The binder, a nanobody, covered a largely helical face of a Rap1a immunity protein domain-containing protein from Alphaproteobacteria, along with a short loop at its edge. The complexes were modeled, and every binding outcome is a prediction drawn from them rather than a measurement.

Target sequence: MRKSSLAQIAAITAIAFASSMPTYAASESVKTKEFLTYDYASQEYFIKLTINTATVIATQIRPDMAQCIASWYGDTPAETKKKDAEILATMKRLPETYPSAVLIAILQKHCGKFGK

Starting binder: QVQLQESGGGLVQAGGSLRLSCAASGHTGFLKAMGWFRQAPGKEREFVGAISLRKSPTSYADSVKDRFTISRDNAKNTVYLEMNNLKPEDTAVYYCAAALGIWGVYEREEFYAYWGQGTQVTVSS

Folding the sequences together gives this model.
Amino acid sequence: MRKSSLAQIAAITAIAFASSMPTYAASESVKTKEFLTYDYASQEYFIKLTINTATVIATQIRPDMAQCIASWYGDTPAETKKKDAEILATMKRLPETYPSAVLIAILQKHCGKFGK
Amino acid sequence: QVQLQESGGGLVQAGGSLRLSCAASGHTGFLKAMGWFRQAPGKEREFVGAISLRKSPTSYADSVKDRFTISRDNAKNTVYLEMNNLKPEDTAVYYCAAALGIWGVYEREEFYAYWGQGTQVTVSS
Repeated sequence: MRKSSLAQIAAITAIAFASSMPTYAASESVKTKEFLTYDYASQEYFIKLTINTATVIATQIRPDMAQCIASWYGDTPAETKKKDAEILATMKRLPETYPSAVLIAILQKHCGKFGK
Repeated sequence: QVQLQESGGGLVQAGGSLRLSCAASGHTGFLKAMGWFRQAPGKEREFVGAISLRKSPTSYADSVKDRFTISRDNAKNTVYLEMNNLKPEDTAVYYCAAALGIWGVYEREEFYAYWGQGTQVTVSS
């Protein structure tokens, strides 16, 4: 008989399978107003991971944009913390949008569009 | 693309020293940090230390602080790991990694976009 630790893993996977249809983006997405209720460490991790991913993609299709994103976001914890605060402030003004969409729009406003 | 190539691994007696090198080539102008990770047999890969290629300070894991030093060439394409007072528990495959920007998250390997193949360091007692 398995121990209780399997119940935690099974509960997560069972919820995913119990949805009966794959639902991604629309029904499972967190709007910015909900994202802003998360603790700061979770918000910071999301912002940094999204910027990192966007920068990696940009190196392959728009190298000038990749350089711009990295320079804009900053080189030190103090600089990136200031940028994280600016990003969160923008999200506060857009409560019915999605964090990834706001963040990508910010990058494109400052550094040009990914697609051309 | 960025390619990373480690060198300088080998066998050394406990208490000895080794210097690892990591040469970066390709589109290296995007890189903001380079770091070292290591993986001992049967263990998960762990952070050793990282150096900013810009203005942030160098960071080290507590287990290697005061024994290991990361430095870089003025040419900016090569970083070094100076390992002193080596112990048997330092035995591992050492990986060089490079990042486009990971300020405040140096120890999180998912932020390193490029990785070398690894070089073996063996410390005998």

Residues are numbered sequentially along each chain, not by an antibody scheme. At the start, the binder's CDR3 lay along the target helix spanning Tyr45 to Thr59 and also reached Tyr73 and Thr80. CDR1 met the stretch from Thr59 to Ala70, and both CDR1 and CDR2 touched the target loop at Asp75. Each trial was compared with the baseline, the best design up to that point.

## Trial 1: R54Y/S56Y/F111Y

In CDR2, Arg54 formed a salt bridge with the target's Asp75, and Ser56 hydrogen-bonded to that residue's backbone. CDR3's Phe111 rested against target Tyr45, Lys48, Leu49 and Asn52. With tyrosine at all three positions, the binder was predicted to bind far worse. No reliable pose emerged, so lost charge pairing and added bulk were only possible explanations.

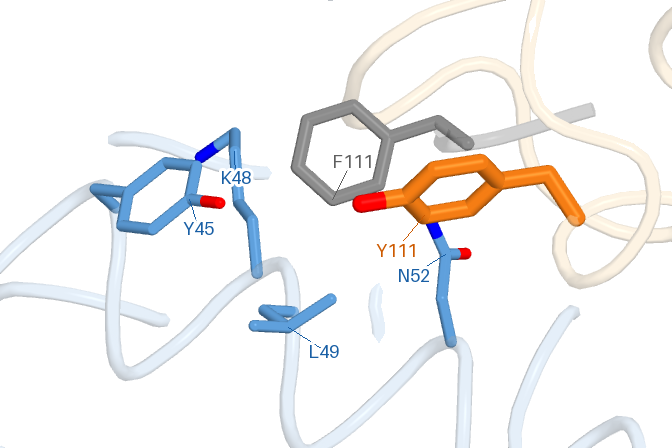
F111Y beside target Tyr45, Lys48, Leu49 and Asn52, with the old side chain gray, the new one orange and the target's residues blue. These views use one predicted model apiece and draw its polar contacts as dashes; some don't hold up in repeat predictions, and the text doesn't count them.

## Trial 2: R54S/E110D/F111Y

These edits changed the binder's Arg54 and Phe111 again, along with CDR3's Glu110, which hydrogen-bonded to target Tyr45. The variant underperformed badly in silico. Its placement was uncertain, but serine could not have kept the salt bridge, and the shorter aspartate may have fallen short of Tyr45.

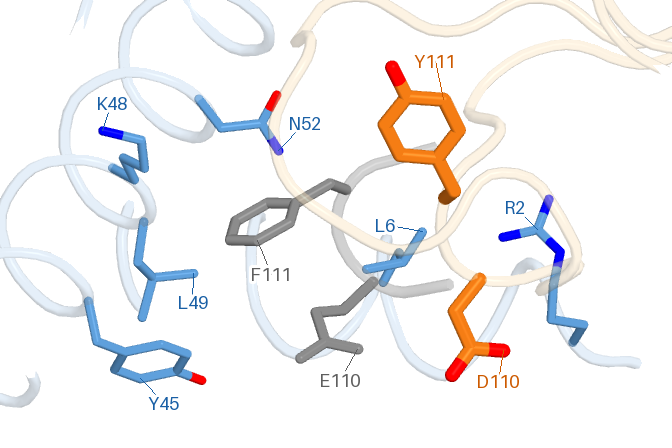
F111Y and E110D with target Tyr45, Lys48, Leu49 and Asn52.

## Trial 3: S56D/A113L

The binder's Ser56 bonded to the target loop, while Ala113 in CDR3 only grazed target Val56. The pair of edits was predicted to be harmful. Leu113 packed against Val56, but Asp56 found no lasting partner, and the binder's Phe30 lost target Thr59. A negative charge near Asp75 may have been repelled.

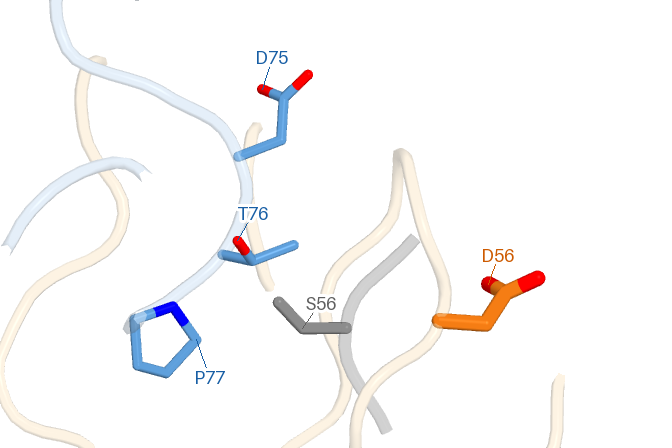
S56D near target Asp75, Thr76 and Pro77.

## Trial 4: L100Q/A113L

CDR3's Leu100 sat on target Thr55, Val56 and Thr59, with Ala113 at the edge of the same patch. Predicted binding was worse, and the model could not place the variant with confidence. Polar glutamine probably suited this patch of methyl groups poorly, although A113L may also have contributed.

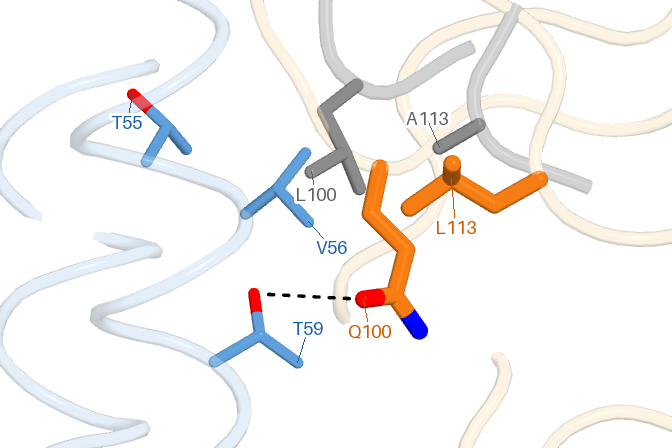
L100Q and A113L with target Thr55, Val56 and Thr59.

## Trial 5: K32R/W103P

CDR1's Lys32 touched target Ala70 and paired with Asp75, while CDR3's Trp103 lay against Tyr73 and Thr80. This variant outperformed the baseline in silico, and both edits were carried forward.

Arg32 kept the lysine's contacts and added hydrogen bonds to the backbone of Ala70 and Gly74, as its branched guanidinium group allows. Pro103 settled against target Asp75, Thr76, Pro77 and Thr80, and the binder's Ile102 gained Lys48, Asn52 and Tyr73. Removing the large indole may have let CDR3 seat more closely, but neither edit was tested alone.

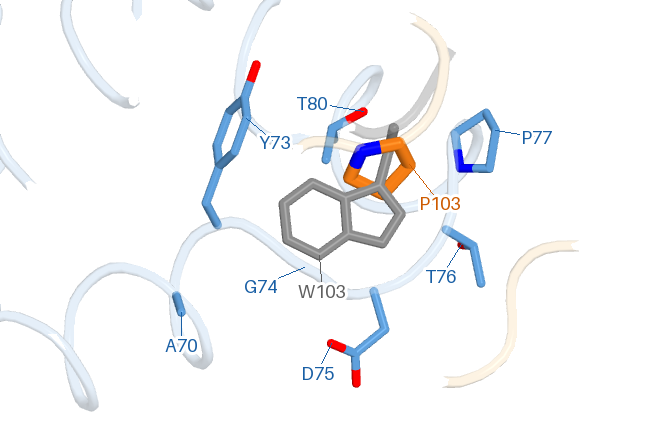
W103P with target Tyr73, Asp75, Thr76, Pro77 and Thr80.

## Trial 6: S56T/F111Y

The binder's Ser56 still bonded to the Asp75 backbone, and Phe111 still lay on the helix. These conservative edits were predicted to be harmful. Thr56 merely brushed the target loop, Tyr111 kept Lys48, Leu49 and Asn52 but lost Tyr45, and the binder's Leu100 left Thr59. The extra methyl or hydroxyl may have nudged the binder out of position.

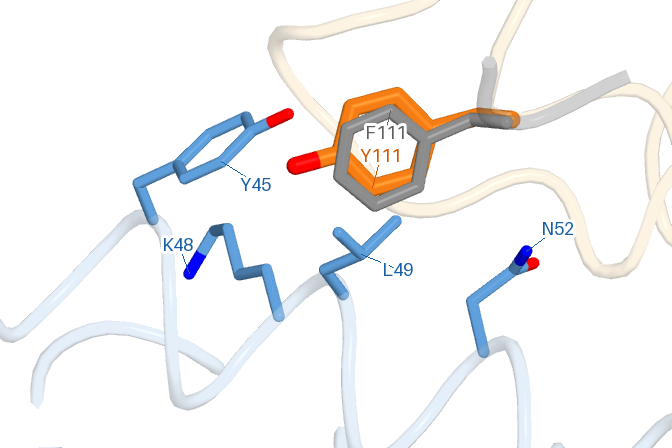
F111Y against target Tyr45, Lys48, Leu49 and Asn52.

## Trial 7: S56R/G104S

Alongside Ser56, this trial changed CDR3's Gly104, which lightly touched target Pro77. The result was predicted to bind much worse and had no dependable pose. Arginine may have been too large beside the target loop, or CDR3 may have needed glycine's backbone freedom.

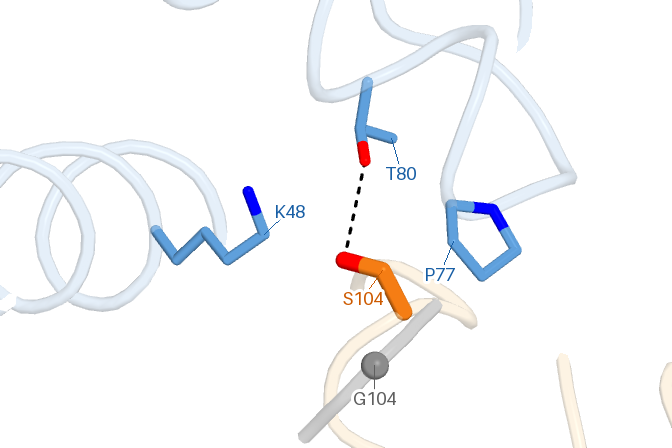
G104S near target Lys48, Pro77 and Thr80.

## Trial 8: F30R/R32N/F111L

CDR1's Phe30 covered target Thr59 and Pro63, Arg32 engaged Ala70, Gly74 and Asp75, and Phe111 occupied its helical patch. The combination was predicted to be very harmful, and its contacts could not be resolved. Putting a charge on Phe30's nonpolar site and shortening Arg32 could both have loosened CDR1, leaving the effect of F111L unknown.

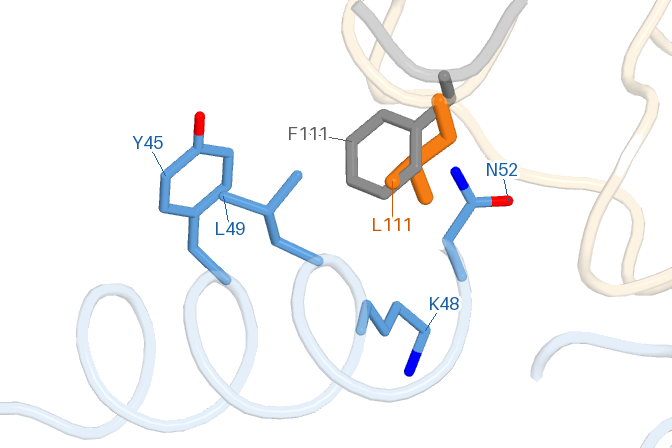
F111L with target Tyr45, Lys48, Leu49 and Asn52.

## Trial 9: S56D/P103L/F111M

The binder's Pro103 lay along target Asp75 to Pro77 and Thr80, and Ser56 and Phe111 had their earlier contacts. In silico, the variant underperformed by a wide margin, with no settled pose. Charge repulsion at position 56 or the loss of proline's rigidity could have been responsible.

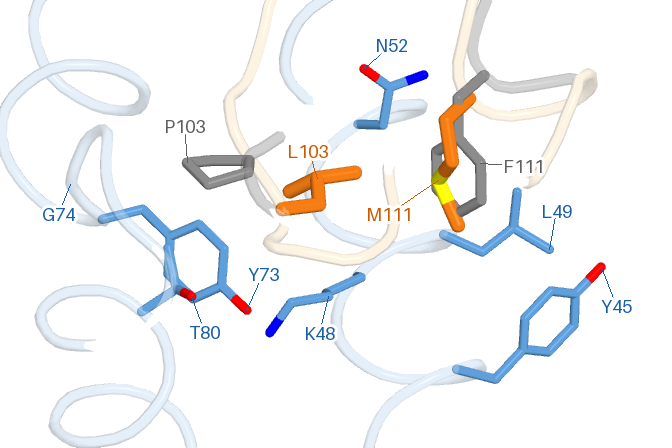
P103L and F111M with target Tyr45, Lys48, Leu49, Asn52, Tyr73 and Thr80.

## Trial 10: I102E/F111S/A113W

In CDR3, Ile102 contacted target Lys48, Ile51, Asn52 and Tyr73, Phe111 adjoined it on the helix, and Ala113 skimmed Val56. The variant was predicted to bind far worse and could not be reliably positioned. Replacing two hydrophobic side chains with polar ones probably cost packing, and tryptophan may have crowded Val56.

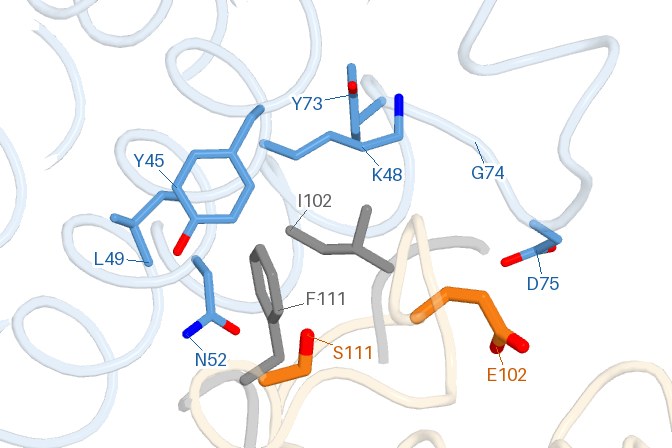
I102E and F111S, laid onto the baseline's pose, with target Tyr45, Lys48, Leu49, Asn52 and Tyr73.

## Trial 11: R32T/F111T

The binder's Arg32 held the approach to the target loop, and Phe111 spanned Tyr45 to Asn52. Threonine at both sites was predicted to be strongly harmful. The pose was again unclear, but so short a side chain probably offered neither arginine's reach nor phenylalanine's nonpolar surface.

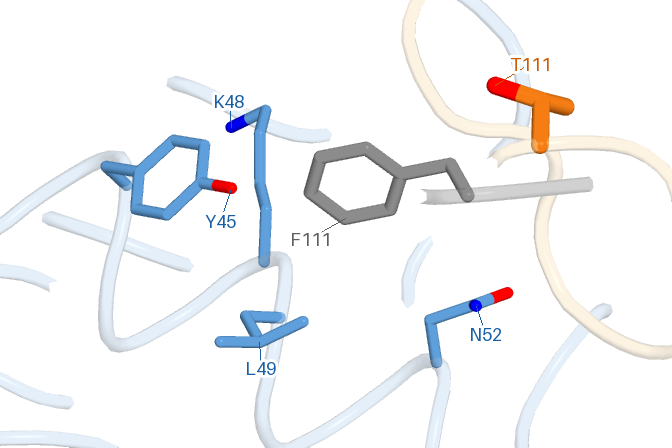
F111T with target Tyr45, Lys48, Leu49 and Asn52.

## Trial 12: G101I/A113V

CDR3's Gly101 had no persistent contact, and Ala113 scarcely reached target Val56. The edits were predicted to be helpful and entered the baseline.

Ile101 packed against target Lys48, Ile51, Asn52 and Tyr73, taking over the site of Ile102, which shifted to Asp75, Thr76 and Pro77. Val113 rested on Val56. The binder's Arg32 gained a hydrogen bond to Ser71, Lys55 formed a salt bridge with Glu79, and Ser52 replaced Ser56 in bonding to the Asp75 backbone. Added hydrophobic packing was a likely benefit, though its share could not be separated from this rearrangement.

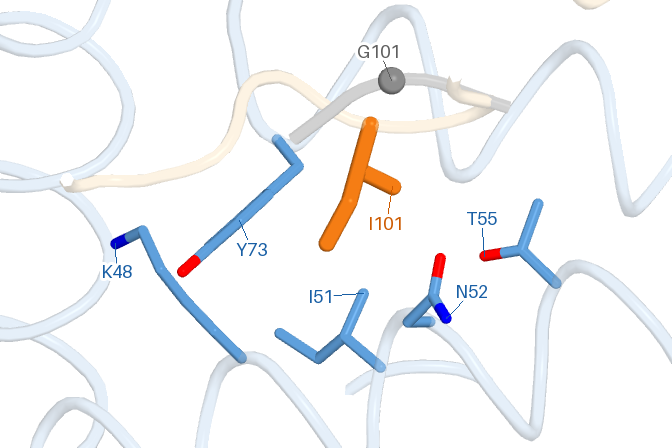
G101I with target Lys48, Ile51, Asn52, Thr55 and Tyr73.

## Trial 13: G29K/L100F

CDR1's Gly29 just reached target Gln67, and Leu100 covered Thr55, Val56 and Thr59. This design fell far below the baseline in predicted binding. Yet Lys29 packed on Gln67, Phe100 retained leucine's partners, and the binder's Pro57 gained target Pro77. The contacts did not explain the loss.

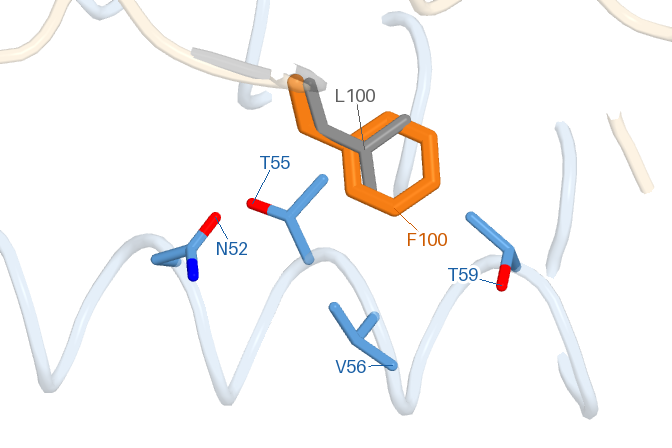
L100F with target Asn52, Thr55, Val56 and Thr59.

## Trial 14: G29Y/I102V/F111L

The binder's Gly29 bordered target Gln67, Ile102 lay on Asp75 to Pro77, and Phe111 remained on the helix. The variant was predicted to bind better and became the baseline.

Tyr29 packed against Gln67, Val102 kept isoleucine's partners, and Leu111 held Lys48, Leu49 and Asn52 without Tyr45. The binder's Ile101 exchanged Lys48 for Thr55 and Ala70. Arg32 gained a bond to the Gln67 backbone, while both it and Ser52 gave up their polar links to Asp75. The new aromatic contact and slimmer CDR3 side chains may together have improved the fit. Leucine's acceptance at 111 suggested that the CDR1 edits had caused the loss in trial 8, although the baseline differed.

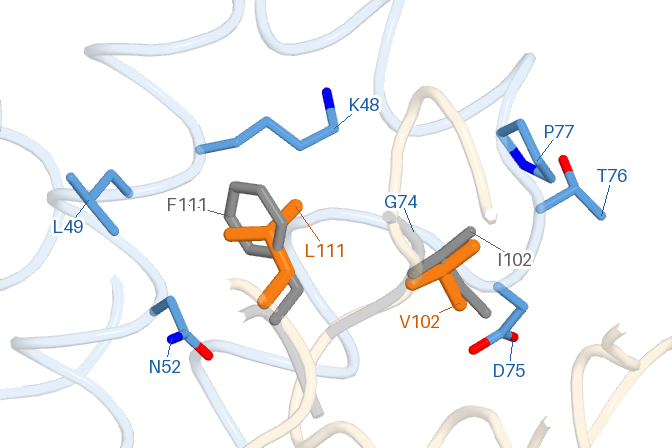
I102V and F111L with target Lys48, Leu49, Asn52, Asp75, Thr76 and Pro77.

## Trial 15: S52T/E107D

CDR2's Ser52 now only brushed target Asp75, Thr76 and Pro77, and CDR3's Glu107 had no stable partner. The variant underperformed in silico. Thr52 remained marginal, Asp107 stayed unengaged, and Val102 gained target Thr80, none of which accounted for the decline.

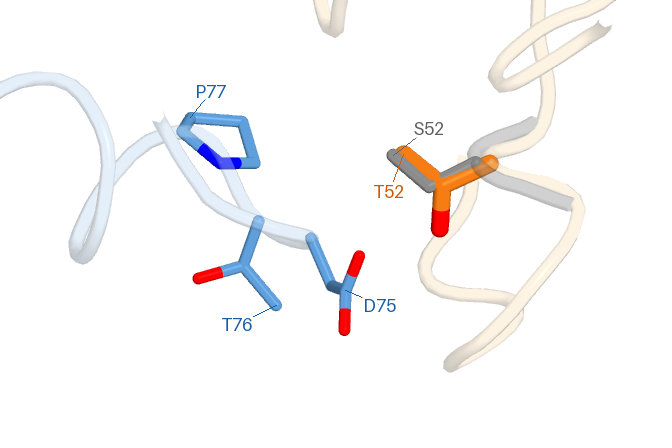
S52T near target Asp75, Thr76 and Pro77.

## What the predictions favor

The best design came from trial 14 and carried G29Y/K32R/G101I/I102V/W103P/F111L/A113V. It was predicted to bind far better than the starting binder, with a confidently modeled interface.

Final binder: QVQLQESGGGLVQAGGSLRLSCAASGHTYFLRAMGWFRQAPGKEREFVGAISLRKSPTSYADSVKDRFTISRDNAKNTVYLEMNNLKPEDTAVYYCAAALIVPGVYEREELYVYWGQGTQVTVSS

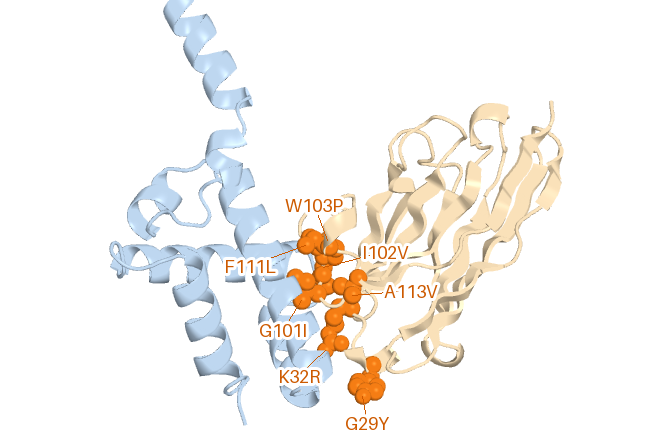
The final complex, with the target pale blue, the binder pale orange and the side chains that differ from the start as orange spheres.

The predictions favored medium-sized aliphatic side chains along the target helix: Leu100 on Thr55, Val56 and Thr59; Ile101 among Ile51, Asn52, Thr55, Ala70 and Tyr73; Leu111 on Lys48, Leu49 and Asn52; and Val113 on Val56. Compact Val102 suited the target loop, with proline following it. In CDR1, aromatic Tyr29 and Phe30 covered the stretch from Thr59 to Gln67, and the long Arg32 hydrogen-bonded to Ser71 and the Gln67 backbone.

Charged binder residues completed the interface. Lys55 paired with target Glu79, Arg108 paired with Glu44, Glu110 bonded to Tyr45, and Arg54 lay against Asp75.

The modeled outcomes argued against polar or charged replacements at binder positions 30, 100, 102 and 111, short side chains at 32, and replacing Arg54 or Ser56. Larger residues at 100 and 113, beyond leucine and valine respectively, also appeared only in poorer designs. Because every trial combined edits, these preferences are inferences from combinations.